# A minibinder for a Pedobacter DUF433 protein

One phenylalanine stands out on this target, a DUF433 domain-containing protein from Pedobacter. It sits on a strand, where a 71-residue minibinder meets both its backbone and its ring.

Target: MKSQESKLLERITFIPGLMGGKPTIRGNRFTVIDIMELLSSGMTHEQILEEHPILEADDIKAALVFSTKQLRDEYVSSPVFQTIQKYNFVLKFPAINLQEI

Starting binder: PPEWGTYPVNFAEASDALLRALAEAALEQIREQDPEYAEVLEDDLEEIPDPRIRAMAILLNLLAFQPEEEQ

That residue is target Phe93. The binder pairs a strand with target Phe89 to Phe93 and lays helices against the neighbouring surface. Every structure and binding outcome here is predicted, not measured. Each variant changes the binder and is compared with the current lead, initially the starting design.

## The binder's helices

Q: Is predicted binding increased, decreased or unchanged by p.Leu60Arg?

A: Decreased. Leu60, in the third helix, packs against target Met36 and Ile84, whereas the arginine variant cannot be placed with confidence. A charge is probably unwelcome among these nonpolar side chains. The current lead stays.

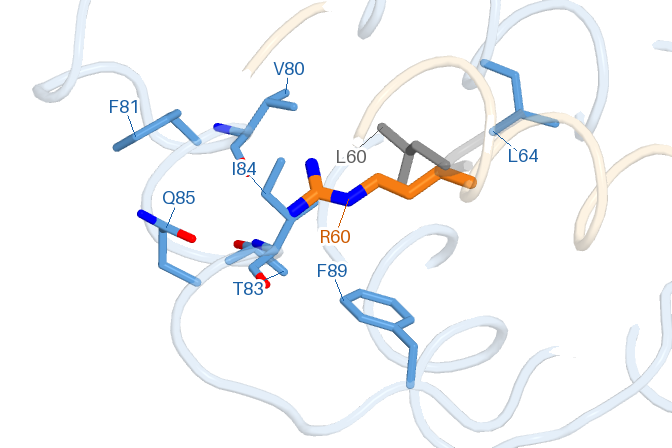
The p.Leu60Arg variant is laid onto the earlier pose near target Phe81, Ile84 and Phe89, with the old side chain gray, the new one orange and target residues blue. Dashes in these pictures mark polar contacts in a single prediction; some don't hold up in repeat predictions, and the text doesn't count them.

Q: Would p.Leu18Phe with p.Ala26Gly hurt predicted binding?

A: No, the pair should help, and both changes are kept. In the first helix, neither residue at position 18 makes steady target contact, and Gly26 only grazes target Phe93, which alanine packs against. Binder Asp44 also loses its salt bridge to target Arg72. These contacts do not explain the gain.

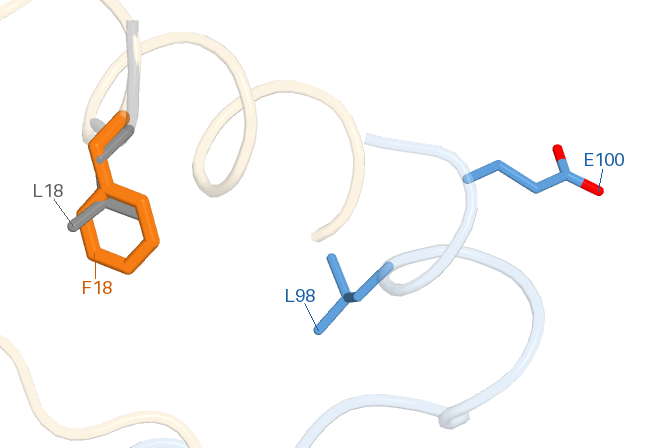
The change p.Leu18Phe is shown with target Leu98 and Glu100.

Q: Is the binder predicted to bind better with p.Glu39Leu, p.Asn61Lys and p.Leu63Ile?

A: No, worse, so they are dropped. Position 39 makes no steady contact either way. Lys61 trades a hydrogen bond to target Thr68 for packing there and a salt bridge to target Glu5. Ile63 keeps target Phe89 and Leu91 but exchanges Leu39 for Leu64. Binder Asp34 and Tyr37 lose target Lys61, so the new bridge may come at the expense of existing contacts.

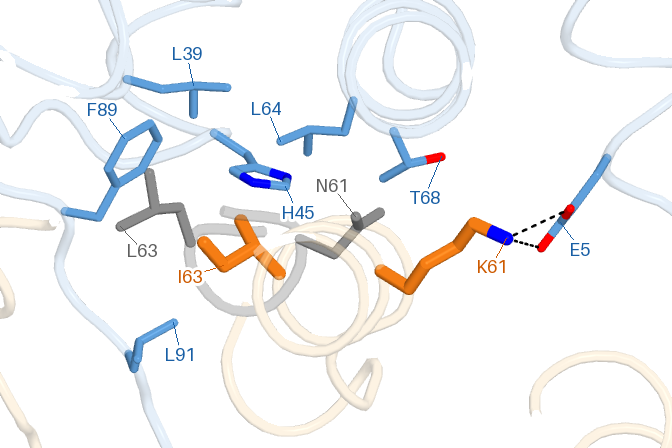
The changes p.Leu63Ile and p.Asn61Lys are shown with target Glu5, Leu39, Leu64, Thr68, Phe89 and Leu91.

## The binder's strand and N-terminal loop

Q: Is p.Gly5Arg tolerated without loss of predicted affinity?

A: Yes, and predicted affinity even improves, so Arg5 joins the current lead. Its backbone keeps the hydrogen bond to target Phe93. Elsewhere, binder Asp44 regains target Arg72, and binder Ala64 forms a backbone hydrogen bond to target His45. Replacing flexible glycine may steady the strand.

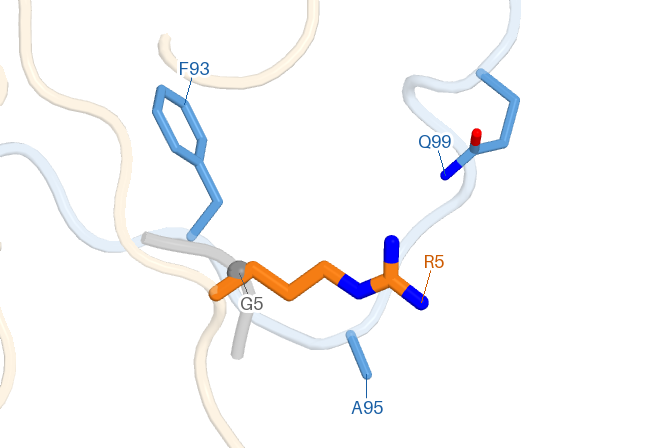
The change p.Gly5Arg is shown with target Phe93, Ala95 and Gln99.

Q: How would you classify the predicted effect of p.Glu3Asn with p.Glu36Lys on binding?

A: Sharply decreased, and neither is kept. Glu3, in the opening loop, brushes target Pro94 and Ala95, while Glu36, in the second helix, rests on target Gln4. With one charge removed and another reversed, no reliable complex emerges.

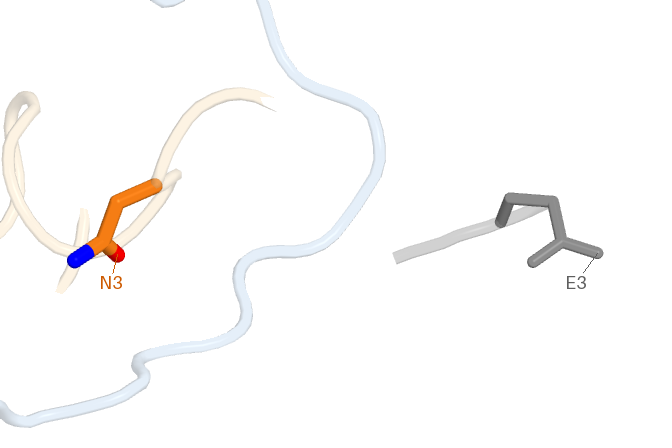
The change p.Glu3Asn is shown with the variant laid onto the earlier pose and no target residue near enough to draw.

Q: Would p.Glu3Ser alone hurt how the binder sticks?

A: Yes, it is predicted to hurt badly, leaving the pose uncertain, and Glu3 stays. Its faint contacts cannot explain this, although both replacements tried remove a negative charge.

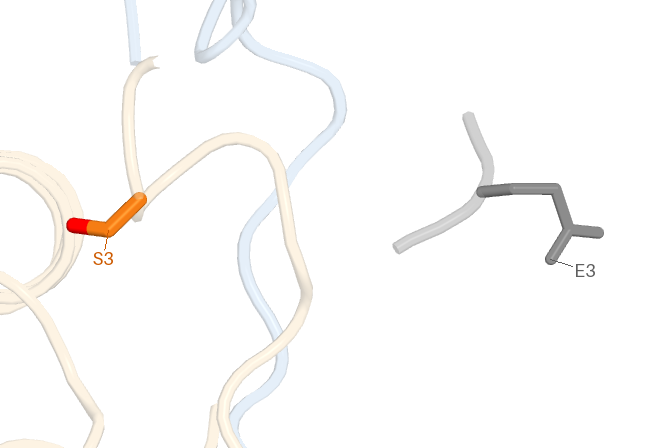
The change p.Glu3Ser is shown with the variant laid onto the earlier pose and no target residue within drawing range.

## The first helix and its surroundings

Q: Does p.Ala21Gln give better predicted binding?

A: No, about the same, so it is not adopted. Alanine packs on target Ile101, while glutamine lightly touches Leu98 and Ile101. This edge of the site seems to accept a longer, polar side chain.

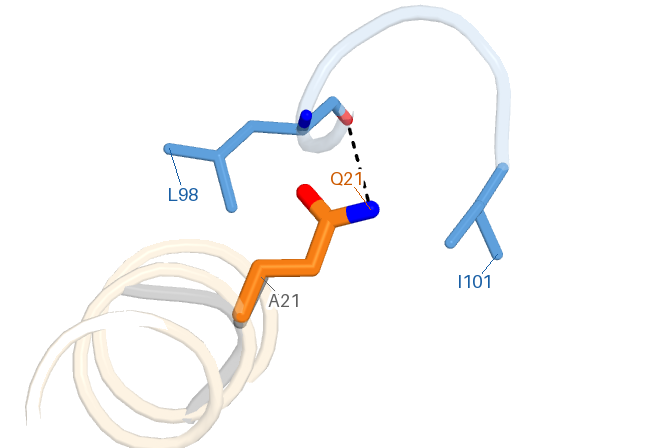
The change p.Ala21Gln is shown with target Leu98 and Ile101.

Q: Are p.Gly26Ala and p.Gln29Tyr tolerated without loss of affinity?

A: No, much predicted affinity is lost, and both are dropped. Ala26 skims target Phe93 as glycine does. Tyr29 packs on target Phe93 and Pro94, which glutamine only brushes, and the backbone bond to target His45 shifts from binder Ala64 to Leu63. The extra bulk may crowd this spot, but the contacts do not establish that.

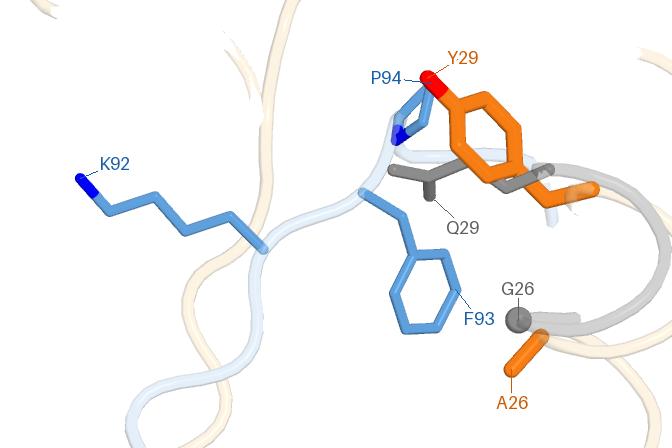
The changes p.Gln29Tyr and p.Gly26Ala are shown with target Lys92, Phe93 and Pro94.

Q: Do p.Trp4Tyr, p.Ala21Gln and p.Asp44Ala increase predicted binding, decrease it or leave it unchanged?

A: They increase it, and all three are carried forward. The smaller ring of Tyr4 keeps target Pro94 but gives up Lys92 and Phe93. Gln21 leaves target Ile101 to skim Asn97 through Glu100. Ala44 loses salt bridges to target Lys69 and Arg72, but also ends a like-charge encounter with target Glu5, and binder Glu47 now bridges to Arg72. Relieving that repulsion may help, though no change can claim sole credit.

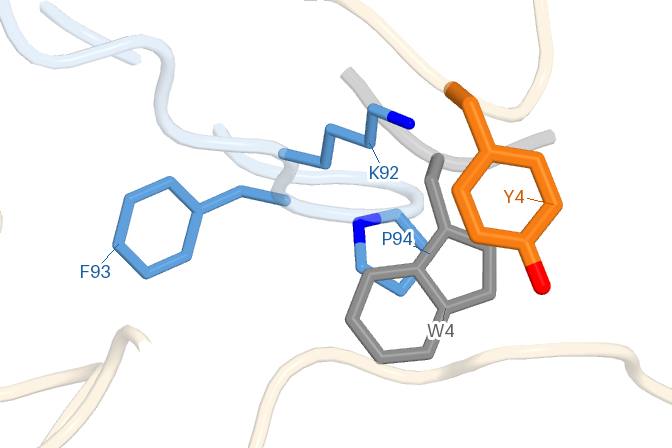
The change p.Trp4Tyr is shown with target Lys92, Phe93 and Pro94.

Q: Would p.Leu22Arg with p.Val40Arg hurt binding?

A: Yes, severely in the prediction, so both are discarded. Leu22 covers target Phe93 and Leu98, and Val40 lies against target Gln4 and Glu5. With arginines, no dependable pose appears. Burying a charge beside Phe93 is a plausible cost.

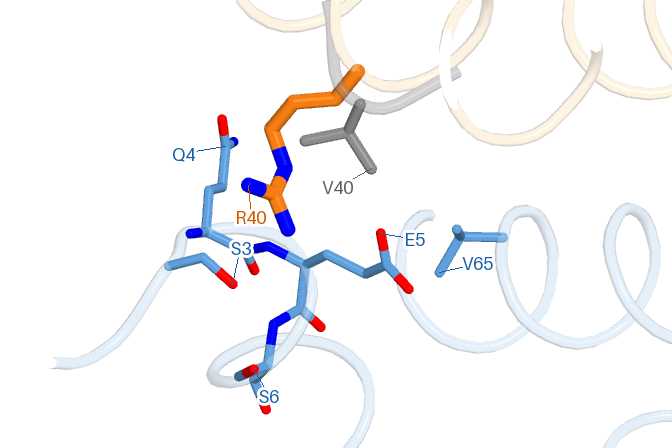
The p.Val40Arg change is shown near target Gln4, Glu5 and Val65, with the variant laid onto the earlier pose.

Q: Should the binder bind better with p.Phe11Trp and p.Gly26Leu?

A: No, it is predicted to bind far worse, and the current lead stands. Phe11, just past the strand, packs against target Ile84 and Phe89, while Gly26 grazes target Phe93. Both replacements are larger, and the modelled pose becomes uncertain, perhaps because one or both lack room.

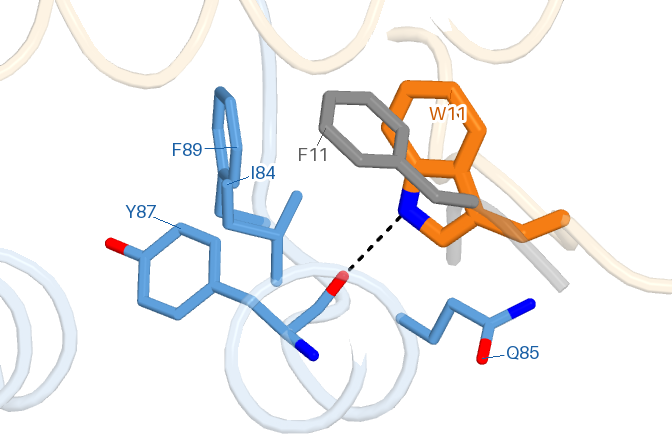
The change p.Phe11Trp is shown with target Ile84, Gln85, Tyr87 and Phe89.

## The second and third helices

Q: Is predicted affinity preserved with p.Tyr37Gln, p.Glu47Lys and p.Leu60Thr?

A: No, it falls steeply, and none is kept. Tyr37 packs on target Leu8 and Lys61, Glu47 pairs with target Arg72, and Leu60 meets target Met36 and Ile84. The variant has no trustworthy pose. Reduced nonpolar packing and a positive charge facing Arg72 could each contribute.

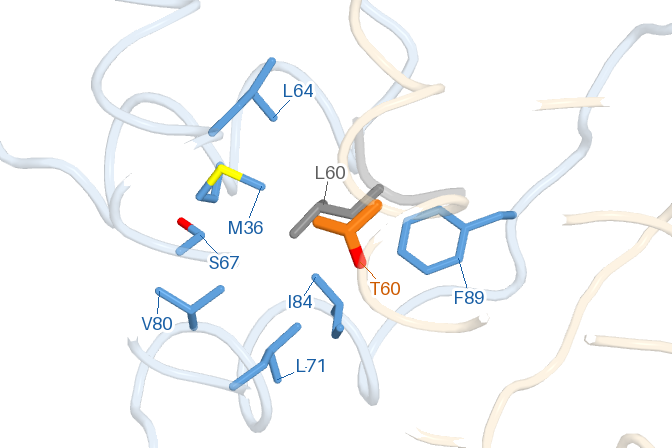
The change p.Leu60Thr is shown with target Met36, Leu64, Ile84 and Phe89.

Q: How would you classify predicted binding with p.Leu63Ala?

A: Essentially unchanged, so Leu63 stays. Alanine still reaches target Leu39 and Phe89 but loses Leu91, while binder Leu59 gains target Phe93. Neighbouring packing may compensate for the smaller side chain.

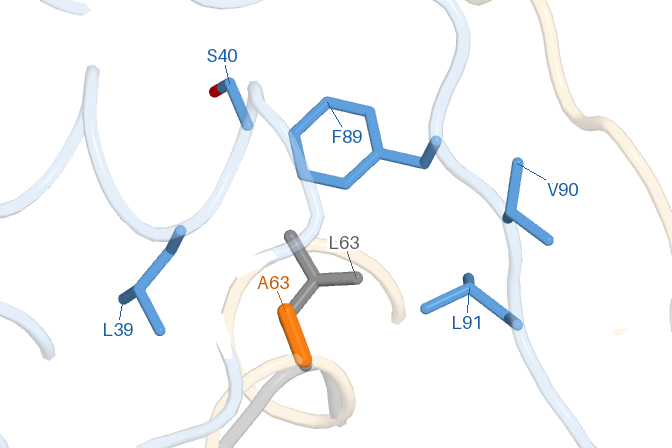
The change p.Leu63Ala is shown with target Leu39, Phe89 and Leu91.

## Along the paired strands

Q: Would p.Ala12Pro, p.Asp16Thr and p.Gln29Met hurt predicted binding?

A: No, they should help, and all enter the current lead. In the loop, Pro12 packs on target Gln85 in place of a backbone hydrogen bond. Position 16 has no steady contact before or after. Met29 settles on target Phe93 and Pro94, where glutamine only skims Phe93. A flexible nonpolar chain plausibly suits those rings, though its effect is not isolated.

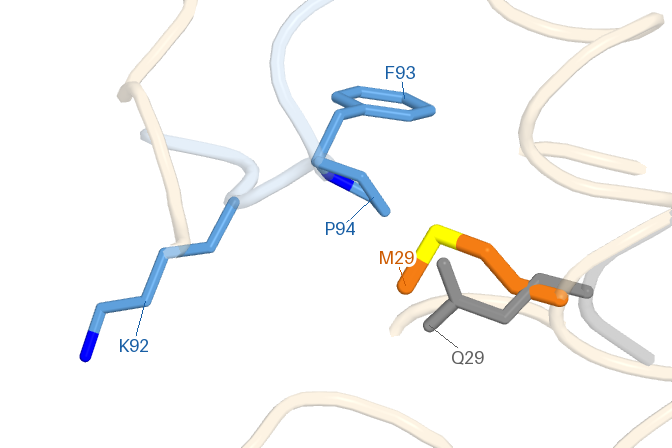
The change p.Gln29Met is shown with target Lys92, Phe93 and Pro94.

Q: Does p.Val9Ile improve predicted binding?

A: No, it makes it far worse, and Val9 stays. Valine's backbone hydrogen-bonds to that of target Phe89, but with isoleucine the binder cannot be confidently placed. Both residues suit strands, so the extra methyl group may simply not fit.

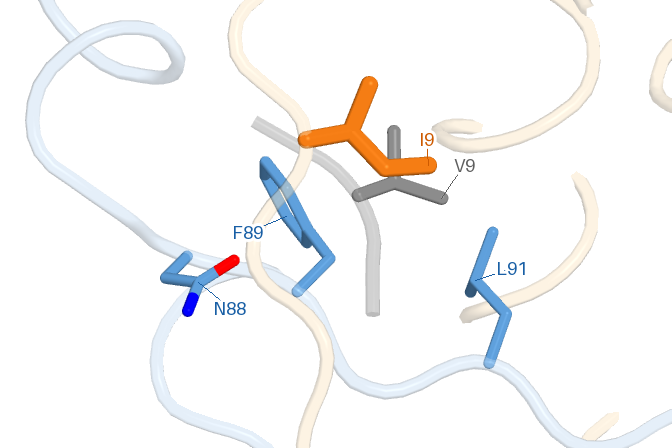
The p.Val9Ile variant is laid onto the earlier pose beside target Asn88, Phe89 and Leu91.

Q: Are p.Glu3Ser, p.Gly26Ala and p.Val40Ile tolerated together?

A: No, predicted affinity drops heavily, and they are set aside. Glu3 and Gly26 lightly touch target Phe93, and Val40 packs on target Gln4 and Glu5. No reliable pose remains. Since Ser3 is damaging alone in an earlier design, this says little about Ile40.

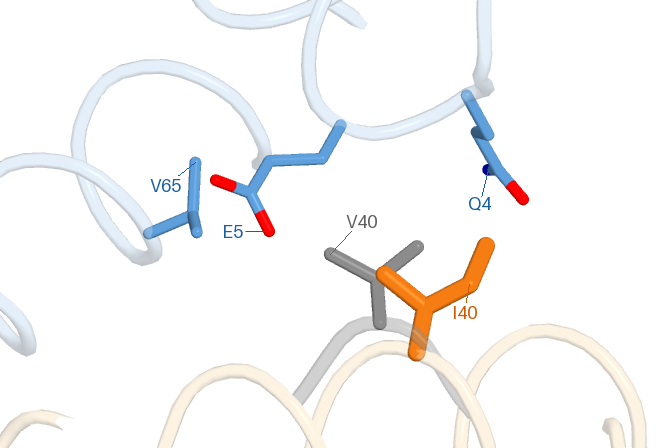
The p.Val40Ile change is shown near target Gln4, Glu5 and Val65, with the variant laid onto the earlier pose.

Q: Is predicted binding increased, decreased or unchanged with just p.Glu3Ser and p.Gly26Ala?

A: Greatly decreased, so the current lead stands. The light contacts around target Phe93 again give way to an uncertain pose. The loss therefore does not need Ile40, and Ser3 may be enough to explain it.

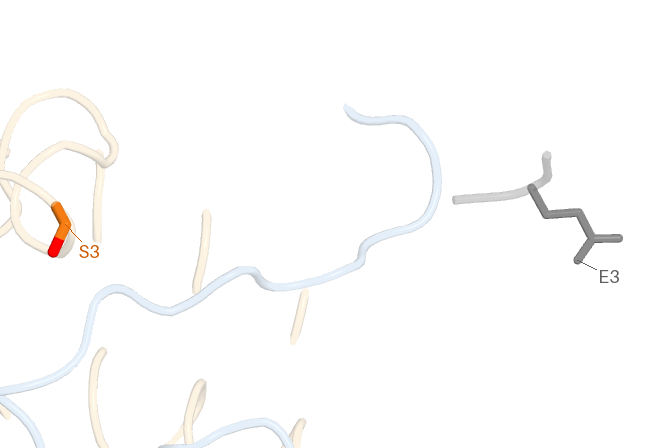
The change p.Glu3Ser is shown with the variant laid onto the earlier pose and no target residue close enough to include.

## What the target wants

The best design is the one completed by p.Ala12Pro, p.Asp16Thr and p.Gln29Met. It is predicted to bind far better than the start, with a confidently modelled interface.

Final binder: PPEYRTYPVNFPEASTAFLRQLAEAGLEMIREQDPEYAEVLEDALEEIPDPRIRAMAILLNLLAFQPEEEQ

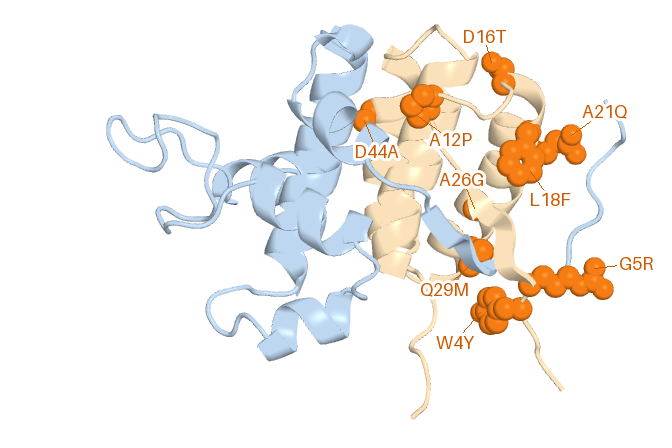
The whole final complex shows the target in pale blue, the binder in pale orange and side chains that differ from the start as orange spheres.

The predictions favor a binder strand whose Arg5, Tyr7 and Val9 pair through the backbone with target Phe93, Leu91 and Phe89. They favor nonpolar cover for target Phe93, supplied by binder Tyr7, Leu22, Ala25, Met29 and Leu62, and for target Ile84, supplied by binder Phe11 and Leu60. At the rim, binder Asp34 offers a negative charge to target Lys61, and Asn61 hydrogen-bonds to target Thr68. Binder positions 21 and 63 allow some latitude.

The predictions also favor keeping binder Glu3, despite its slight contact, and avoiding isoleucine at position 9 or arginine at position 60. Arginine at 22 or 40, tryptophan at 11, tyrosine at 29, lysine at 47 and enlarging Gly26 also merit caution, although those changes are tested only in combination.